Designing a nanobody against a cyclophilin-like domain

The target is a cyclophilin-like domain-containing protein from Gammaproteobacteria, possibly one domain of it: MTAQTKINIAIAGQNVHVALDDTPAARAFIAQLPLTLRFEDYGTTEKISYLPNKLTTEGEPPGYTPVTGDFSYYAPWGNIAVFLKDFSYSRGLVRLGHIESGLEVMNQKGEHEGIVTLLK

The starting nanobody, numbered sequentially along its chain, is: QVQLQESGGGLVQAGGSLRLSCAGSGRLSDLKNIAWFRQAPGKEREFVSSILIERDSTVYRDSVKGRFTIARDNAANAVYLQMNSLKPEDTAVYYCAAEKVKYSWDYWGQGTQVTVSS

Modelled complex:
């Protein structure tokens, strides 16, 4: 039995809870917390935030097909990607986890500053 | 509309260096991202390094970080991959590829062979 790691993203007094996968990339992300990240719209499909320190994706699948609510990392750009809609198979995309609650907070148009912390 | 052509591959001893070039028929500055991928026999094509044009930022596969450097030269309309401290496991066909739209790797070169002998 493996305890699932969870994080909170605090945006303007509202919270987004993410359950992280137990993967090398997700563990690399956790090791950088706490972070203050700027999330910006990329089209209507995703919110993105460029990480100051890029994640290792060694040992991860070459890509995958994201679904709405996925919390992911796009290696070729070095950005966190939060999917607001399902999207097609994407080479270079690595799933880190999935939003459990608060997707609607992310789904607000415009740039948002989020404080990302580990939940116990 | 953009055609990519790699050059600079070859046979080199372990510990040696090679410089790969990716030349484009159209303006490389009009693309979102230009990257190198590689494929060894019997393996899937894997990401090596990229340069995100708008931000002028670079990303490296962890196993090549510190050994490989990606850079662009707008005047030459080219992107280069300087590969130092080469290892036998770097042996592969190296492909230049580009995104004009994020996620859409629609532009690929024909590949250049890199062989690193022990």
């Amino acid at each position: 039995m493996t305890a699932q790691t969870k994080i909170n993203i605090a945006i303007a007094g509202q919270n987004v809870h993410v359950a992280l996968d137990d993967t090398p990339a997700a563990r690399a992300f956790i090791a950088q917390l706490p972070l203050t990240l700027r999330f910006e719209d990329y089209g209507t499909t995703e919110k993105i935030s460029y990480l100051p320190n890029k994640l290792t994706t060694e040992g991860e699948p070459p890509g995958y097909t994201p679904v709405t609510g996925d919390f992911s990392y796009y290696a070729p750009w070095g950005n966190i990607a939060v999917f607001l809609k399902d999207f097609s198979y994407s080479r270079g995309l690595v799933r880190l986890g999935h939003i459990e609650s608060g997707l609607e907070v992310m789904n607000q148009k415009g740039e948002h500053e989020g404080i990302v912390t580990l939940l116990k | 509309q953009v055609q990519l052509q790699e050059s600079g591959g070859g046979l080199v001893q372990a510990g040696g260096s090679l410089r790969l070039s990716c030349a484009g028929s159209g303006r490389l500055s009009d693309l979102k991202n230009i990257a190198w991928f590689r494929q060894a026999p019997g393996k899937e094509r894997e990401f090596v390094s990229s340069i995100l044009i708008e931000r002028d930022s670079t990303v490296y596969r962890d196993s090549v970080k510190g050994r490989f450097t990606i850079a662009r030269d707008n005047a030459a309309n080219a992107v280069y991959l300087q590969m130092n401290s080469l290892k036998p496991e770097d042996t592969a066909v190296y492909y230049c590829a580009a995104e004009k739209v994020k996620y859409s790797w629609d532009y690929w070169g024909q590949g250049t062979q890199v062989t690193v002998s022990s």

All structures and binding effects here are predicted by computer, not measured in a laboratory.

With V59Y + K102M, is binding to the target tightened or loosened? Much loosened, the prediction says. The nanobody's Lys102, in CDR3, lies against the target's Tyr42, Tyr74 and Trp77, forms a salt bridge with Glu46 and hydrogen bonds to Asn79. Methionine keeps the greasy stem but lacks the charged tip. Val59, in CDR2, only grazes the target, and tyrosine is much bulkier. The candidate has no reliable modelled pose, and either replacement could be responsible.

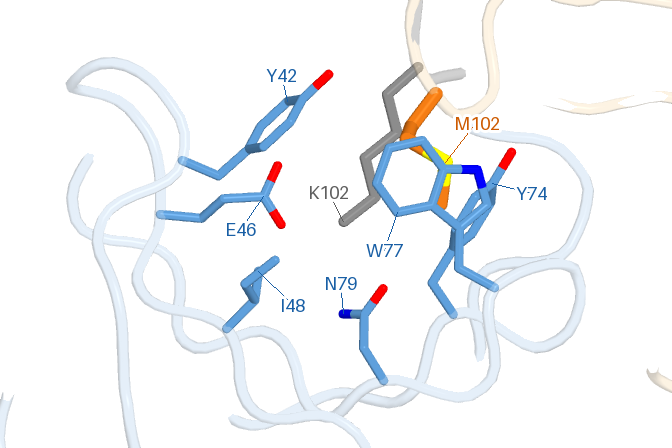
K102M, overlaid on the earlier pose near the target's Glu46, Trp77 and Asn79, with the old side chain gray, the new one orange and target residues blue. Only one of the repeated predictions is pictured each time, with dashes for its possible hydrogen bonds; the description keeps to bonds found in a majority of the models.

Does K102R compromise binding relative to the incumbent, the best design so far? Yes, predicted binding suffers badly, and no convincing pose emerges. Arginine preserves the positive charge, so charge alone is not enough. Its broad, flat end may fit poorly where lysine threads among the target's aromatic rings to reach Asn79.

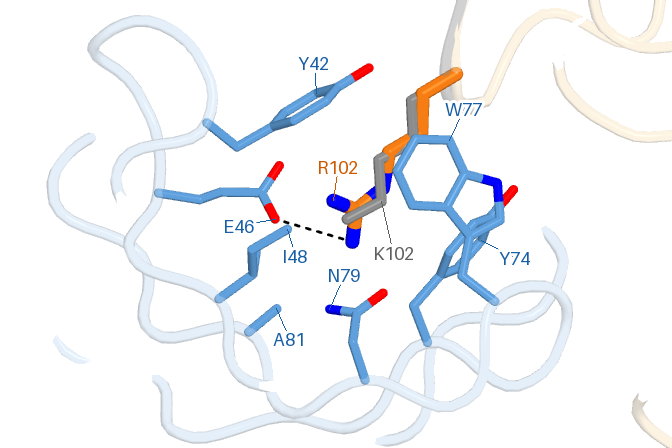
K102R among the target's Tyr42, Glu46, Tyr74, Trp77 and Asn79.

Which direction does binding move with R55S? Sharply downward in the model, which cannot place the candidate with confidence. Arg55, in CDR2, rests against the target's Tyr50. Small, polar serine probably offers that ring too little surface to lean on.

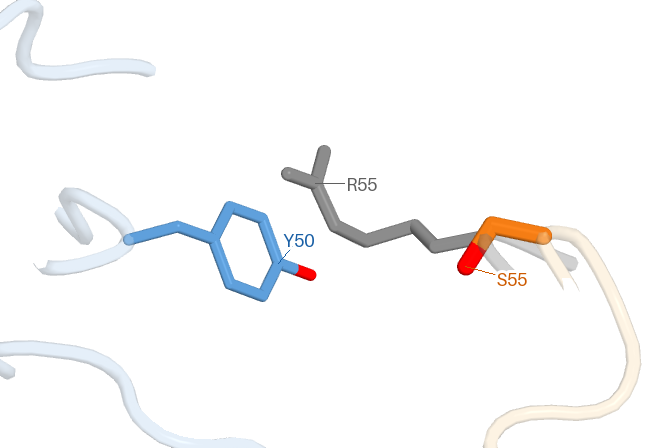
R55S beside the target's Tyr50.

Do S50A + K102E tighten or loosen binding? They are predicted to loosen it greatly, leaving no dependable pose. Alanine removes the hydroxyl of CDR2's Ser50, which hydrogen bonds to the backbone of the target's Pro76. Glutamate at 102 would set a negative charge by the target's Glu46, trading attraction for repulsion. Both are plausible causes.

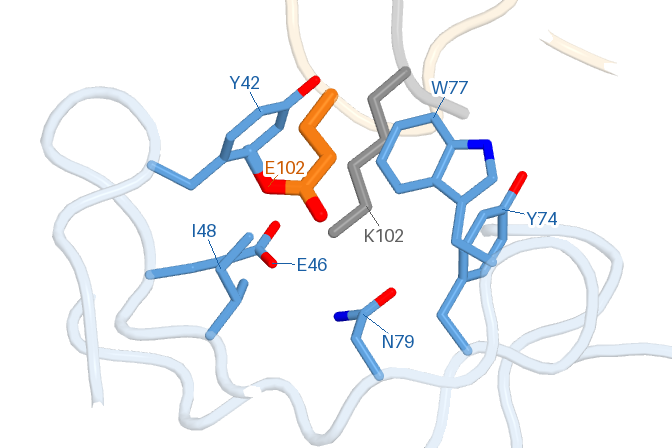
K102E near the target's Glu46, Tyr74 and Asn79.

Is binding compromised by E99Y + K102L? Yes, severely, according to the model. Glu99, in CDR3, hydrogen bonds to the target's Tyr74 and Trp77, and a tyrosine is unlikely to reproduce the geometry of its carboxylate. Leucine can make none of Lys102's polar contacts. With no trustworthy pose, the likely lesson is that an aromatic patch can still need polar partners.

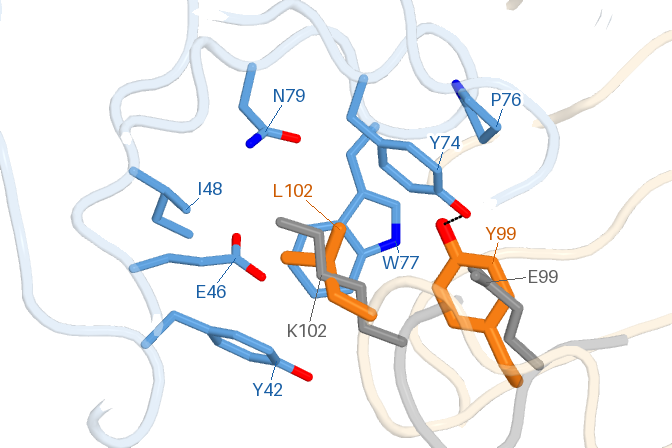
E99Y + K102L around the target's Glu46, Tyr74 and Trp77.

Where does binding go with L52F + T58E? Downward in the prediction, plainly though less steeply than with the earlier candidates. Both positions are in CDR2, where Leu52 sits against the target's Trp77 and Thr58 just brushes its Lys54. An extra ring and a complementary charge sound attractive, but the pose becomes uncertain. Phenylalanine may be too large here, though the pair cannot be separated.

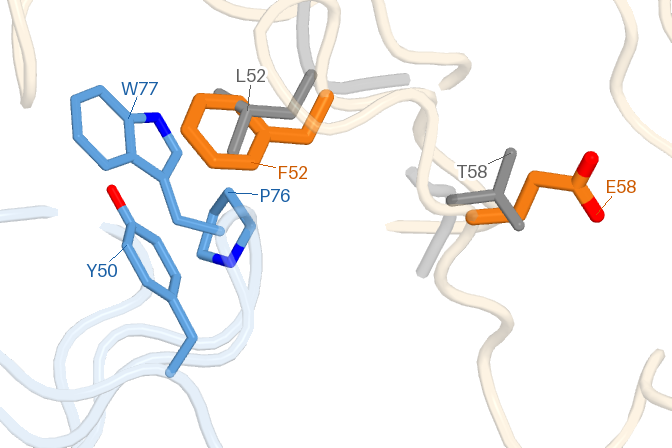
L52F + T58E with the target's Tyr50, Pro76 and Trp77.

With S57V + Y103H, is binding tighter or looser? Tighter, by the look of the model. In CDR3, His103 keeps the tyrosine's hydrogen bond to the target's Glu46 and its packing against Glu46, Tyr74, Phe87 and Ser90. It adds a hydrogen bond to Ser90 and another, through the backbone, to Tyr74. A smaller ring with two nitrogens seems to suit this partly polar pocket. Val57, in CDR2, only skims the target's Lys54, where serine had no steady contact. The contacts point toward histidine, but neither replacement is tested alone. Both carry forward in the new incumbent.

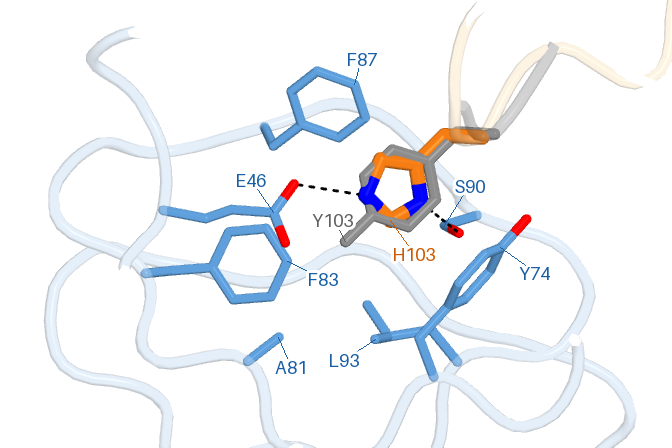
Y103H among the target's Glu46, Tyr74, Phe87 and Ser90.

Do N33F + R55L compromise binding? Yes, the computed loss is large, and no credible pose remains. Asn33, in CDR1, hydrogen bonds to the backbone of the target's Pro76 and touches Trp77, and phenylalanine's side chain cannot supply that bond. Leucine could in principle cover the target's Tyr50 in place of arginine, so position 33 is the likelier suspect, though unproven.

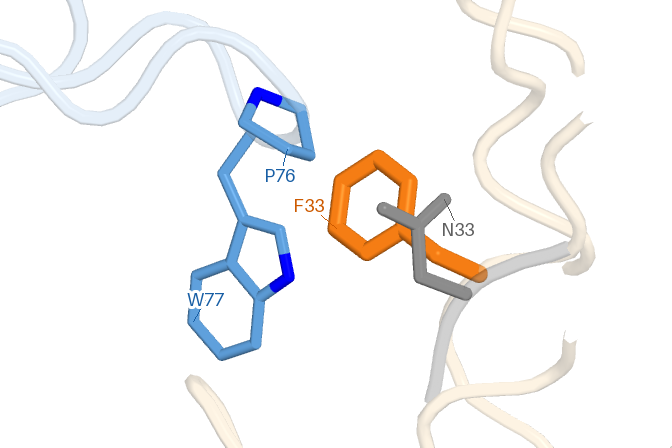
N33F beside the target's Pro76 and Trp77.

Which way does binding move with L52P + R55V? Upward, in the prediction. Pro52 takes over leucine's contact with the target's Trp77, and Val55 still meets Tyr50, so that contact needs no positive charge. The nanobody's Glu54 now also leans on Trp77. Meanwhile its Asn33 leaves Trp77, its Val59 leaves the target's Lys54, and its Lys102 loses the salt bridge to Glu46. The contacts alone do not explain the gain; perhaps proline and valine hold CDR2 in a favorable shape. The pair joins the incumbent.

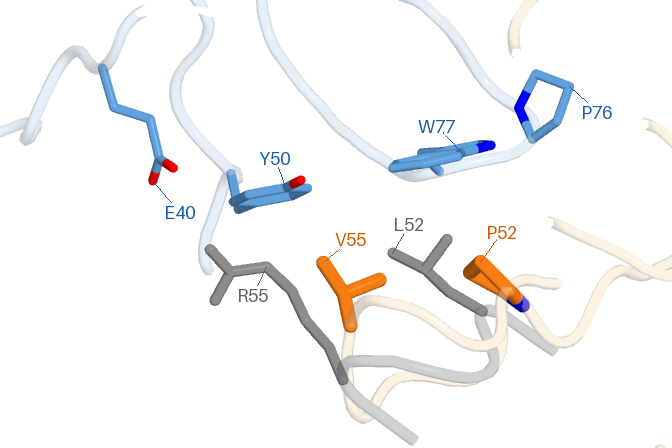
L52P + R55V near the target's Tyr50 and Trp77.

Do S50P + E54P strengthen or weaken binding? The model has it far weaker, with no settled pose. Proline at 50 cannot donate serine's hydrogen bond to the target's Pro76, and proline at 54 replaces the glutamate that has just come to rest on Trp77. Two more rigid residues may also distort CDR2.

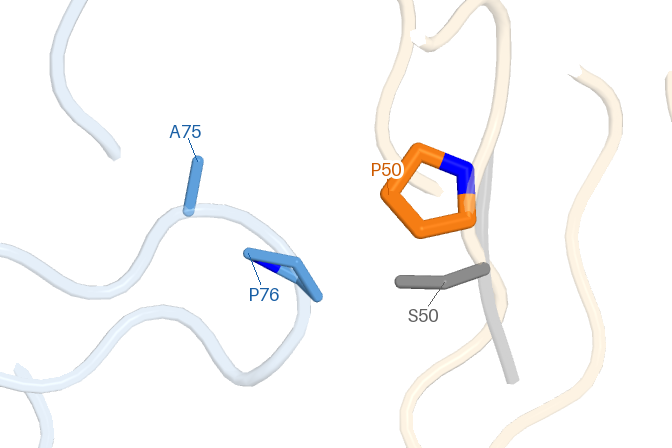
S50P next to the target's Ala75 and Pro76.

Does binding suffer with P52V + E99R? Yes, heavily in the prediction, and the placement becomes unreliable. Valine gives up the proline ring that lies on the target's Trp77. Arginine replaces Glu99, a hydrogen bond acceptor for Tyr74 and Trp77, with a longer donor of opposite charge. That looks like the harsher change, but the two are tested together.

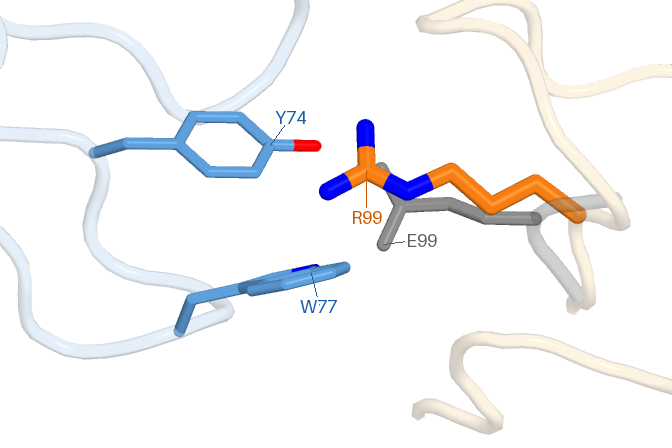
E99R, overlaid on the earlier pose, by the target's Tyr74 and Trp77.

In which direction do N33K + K102S take binding? Far downward, as computed, without a convincing pose. Lysine at 33 is probably too long to copy asparagine's bond to the target's Pro76 backbone. Serine at 102 seems too short either to lie along Tyr42, Tyr74 and Trp77 or to reach Asn79.

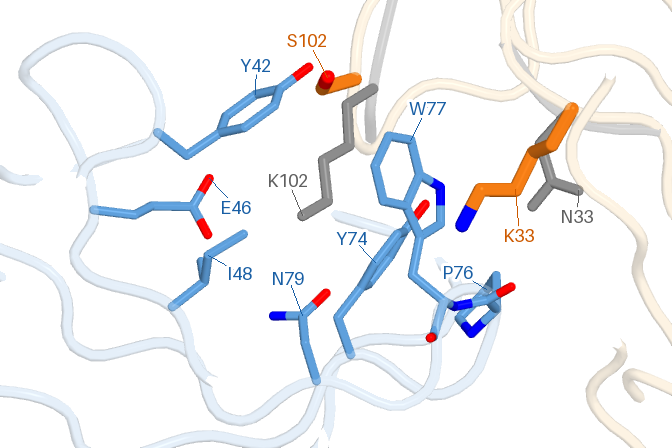
N33K + K102S, overlaid on the earlier pose, near the target's Pro76, Trp77 and Asn79.

With K32F + N33H, is binding tightened or loosened? Greatly loosened, the model suggests. In CDR1, Lys32 lies against the target's Trp77, whereas Phe32 finds no lasting contact. His33 touches Trp77 but lacks asparagine's bond to Pro76. Other packing disappears too: the nanobody's Glu54, Arg61 and Glu99 no longer press on the target's Trp77, Glu58 and Tyr74, respectively. Lys102 regains its salt bridge to Glu46 and adds a backbone hydrogen bond to Tyr42, evidently without making up the difference.

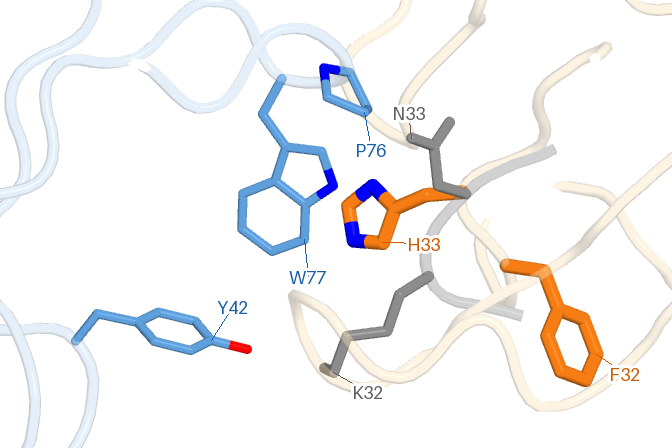
K32F + N33H with the target's Tyr42, Pro76 and Trp77.

Does E99S compromise binding relative to the incumbent? Yes, the expected loss is large, and the model finds no firm pose. This lone replacement shows that position 99 matters in its own right. Serine can hydrogen bond, but probably cannot span the target's Tyr74 and Trp77 as glutamate does with its longer reach and two oxygens.

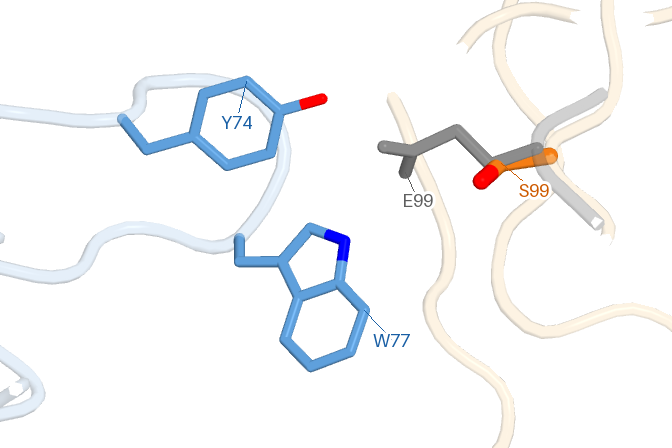
E99S, overlaid on the earlier pose, facing the target's Tyr74 and Trp77.

Which direction does binding move with S50D? Steeply downward in the prediction, with the pose left in doubt. Ser50 nestles against the target's Pro76 and bonds to its backbone. Proline's backbone offers only a carbonyl oxygen, which needs a donor. Aspartate would instead bring a negative charge to that oxygen, a likely mismatch.

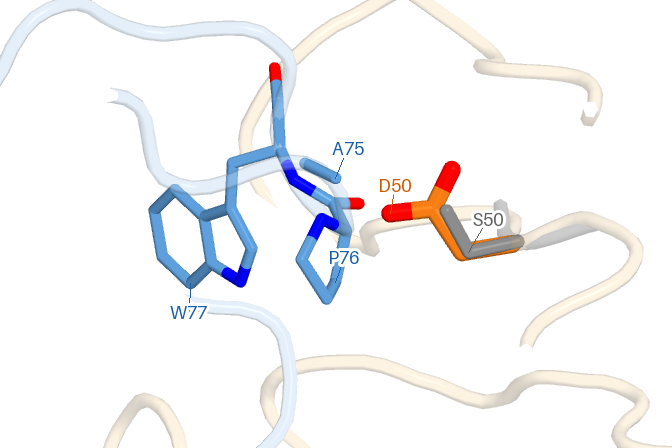
S50D, overlaid on the earlier pose, by the target's Ala75, Pro76 and Trp77.

Do K32D + V55G tighten or loosen binding? They loosen it a great deal in the model, which yields no reliable pose. Aspartate lacks the long stem and positive charge with which Lys32 meets the target's Trp77. Glycine leaves no side chain for Tyr50 and makes CDR2 more flexible. Either loss could matter.

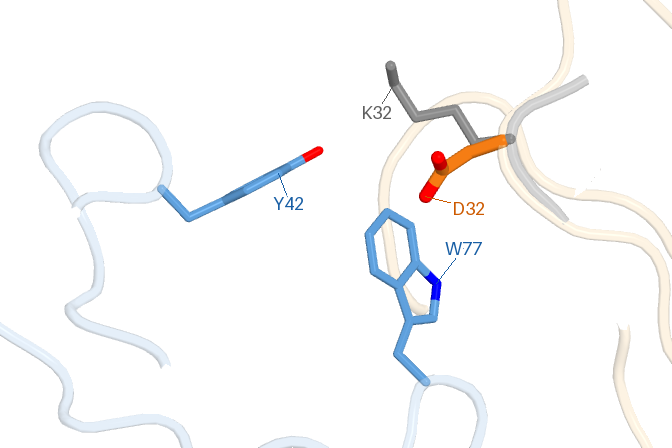
K32D, overlaid on the earlier pose, near the target's Tyr42 and Trp77.

Is binding compromised by W105F? No, it is a predicted improvement. In the incumbent, CDR3's Trp105 packs against the target's Pro76 and hydrogen bonds to Tyr74 and the backbone of Arg91. Phenylalanine keeps only the packing, and the nanobody's framework Glu44 also loses touch with the target's Pro62. These losses do not explain the gain, though the smaller ring may simply sit more comfortably. The candidate becomes the incumbent.

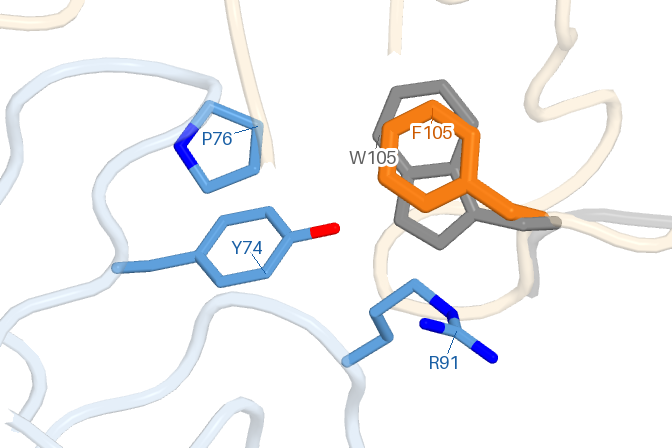
W105F among the target's Tyr74, Pro76 and Arg91.

Where do S50G + V57I take binding? A long way down, by the prediction. Gly50 has no steady contact, forfeiting serine's packing and hydrogen bond at the target's Pro76. Val57 by now rests on the target's Lys54, but the larger Ile57 only grazes Lys54 and Trp77. The nanobody's Asp62 also loses a backbone hydrogen bond to the target's Glu58. Losing the serine hydroxyl would fit the other results at position 50, although isoleucine may contribute.

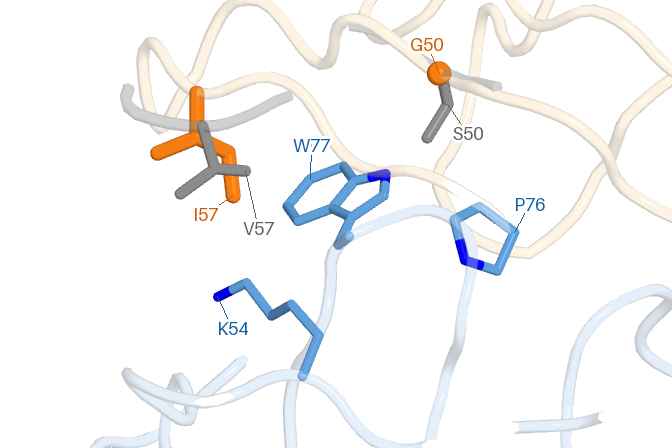
S50G + V57I with the target's Lys54, Pro76 and Trp77.

The best design overall carries L52P + R55V + S57V + Y103H + W105F. It is predicted to bind far better than the start, with a confidently modelled interface: QVQLQESGGGLVQAGGSLRLSCAGSGRLSDLKNIAWFRQAPGKEREFVSSIPIEVDVTVYRDSVKGRFTIARDNAANAVYLQMNSLKPEDTAVYYCAAEKVKHSFDYWGQGTQVTVSS

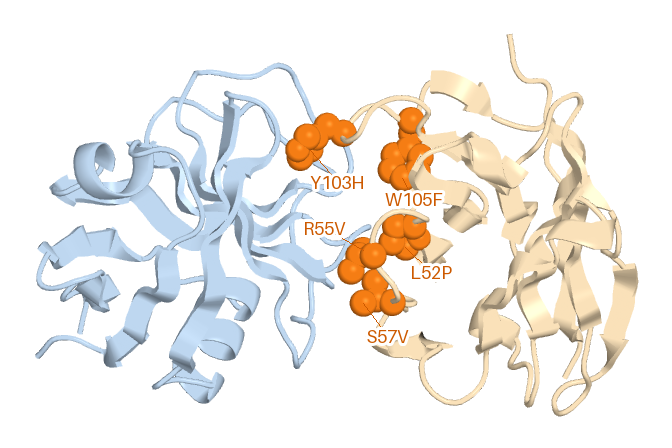
The final complex, with the target pale blue, the nanobody pale orange and side chains that differ from the start as orange spheres.

The predictions favor a binder that surrounds the target's Tyr74, Pro76 and Trp77 with precisely sized polar side chains. On the nanobody, that means Lys102 reaching along the aromatic rings to Asn79, Glu99 accepting hydrogen bonds from Tyr74 and Trp77, and Ser50 donating one to the Pro76 backbone. Each is supported by a single replacement. Asn33 at Pro76 and Lys32 at Trp77 also look worth keeping, though they are only changed in pairs.

Around that core, the models favor compact side chains: His103 by the target's Glu46 and Ser90, Phe105 on Pro76, Pro52 on Trp77, Val55 on Tyr50 and Val57 on Lys54. The framework's Arg61, Asp62 and Ser63 engage the target's Glu58, but remain untested. The predictions discourage arginine at 102, a short side chain at 99, loss of the hydroxyl at 50, serine at 55, and adding bulky rings to CDR1 or CDR2 merely because the target is aromatic nearby.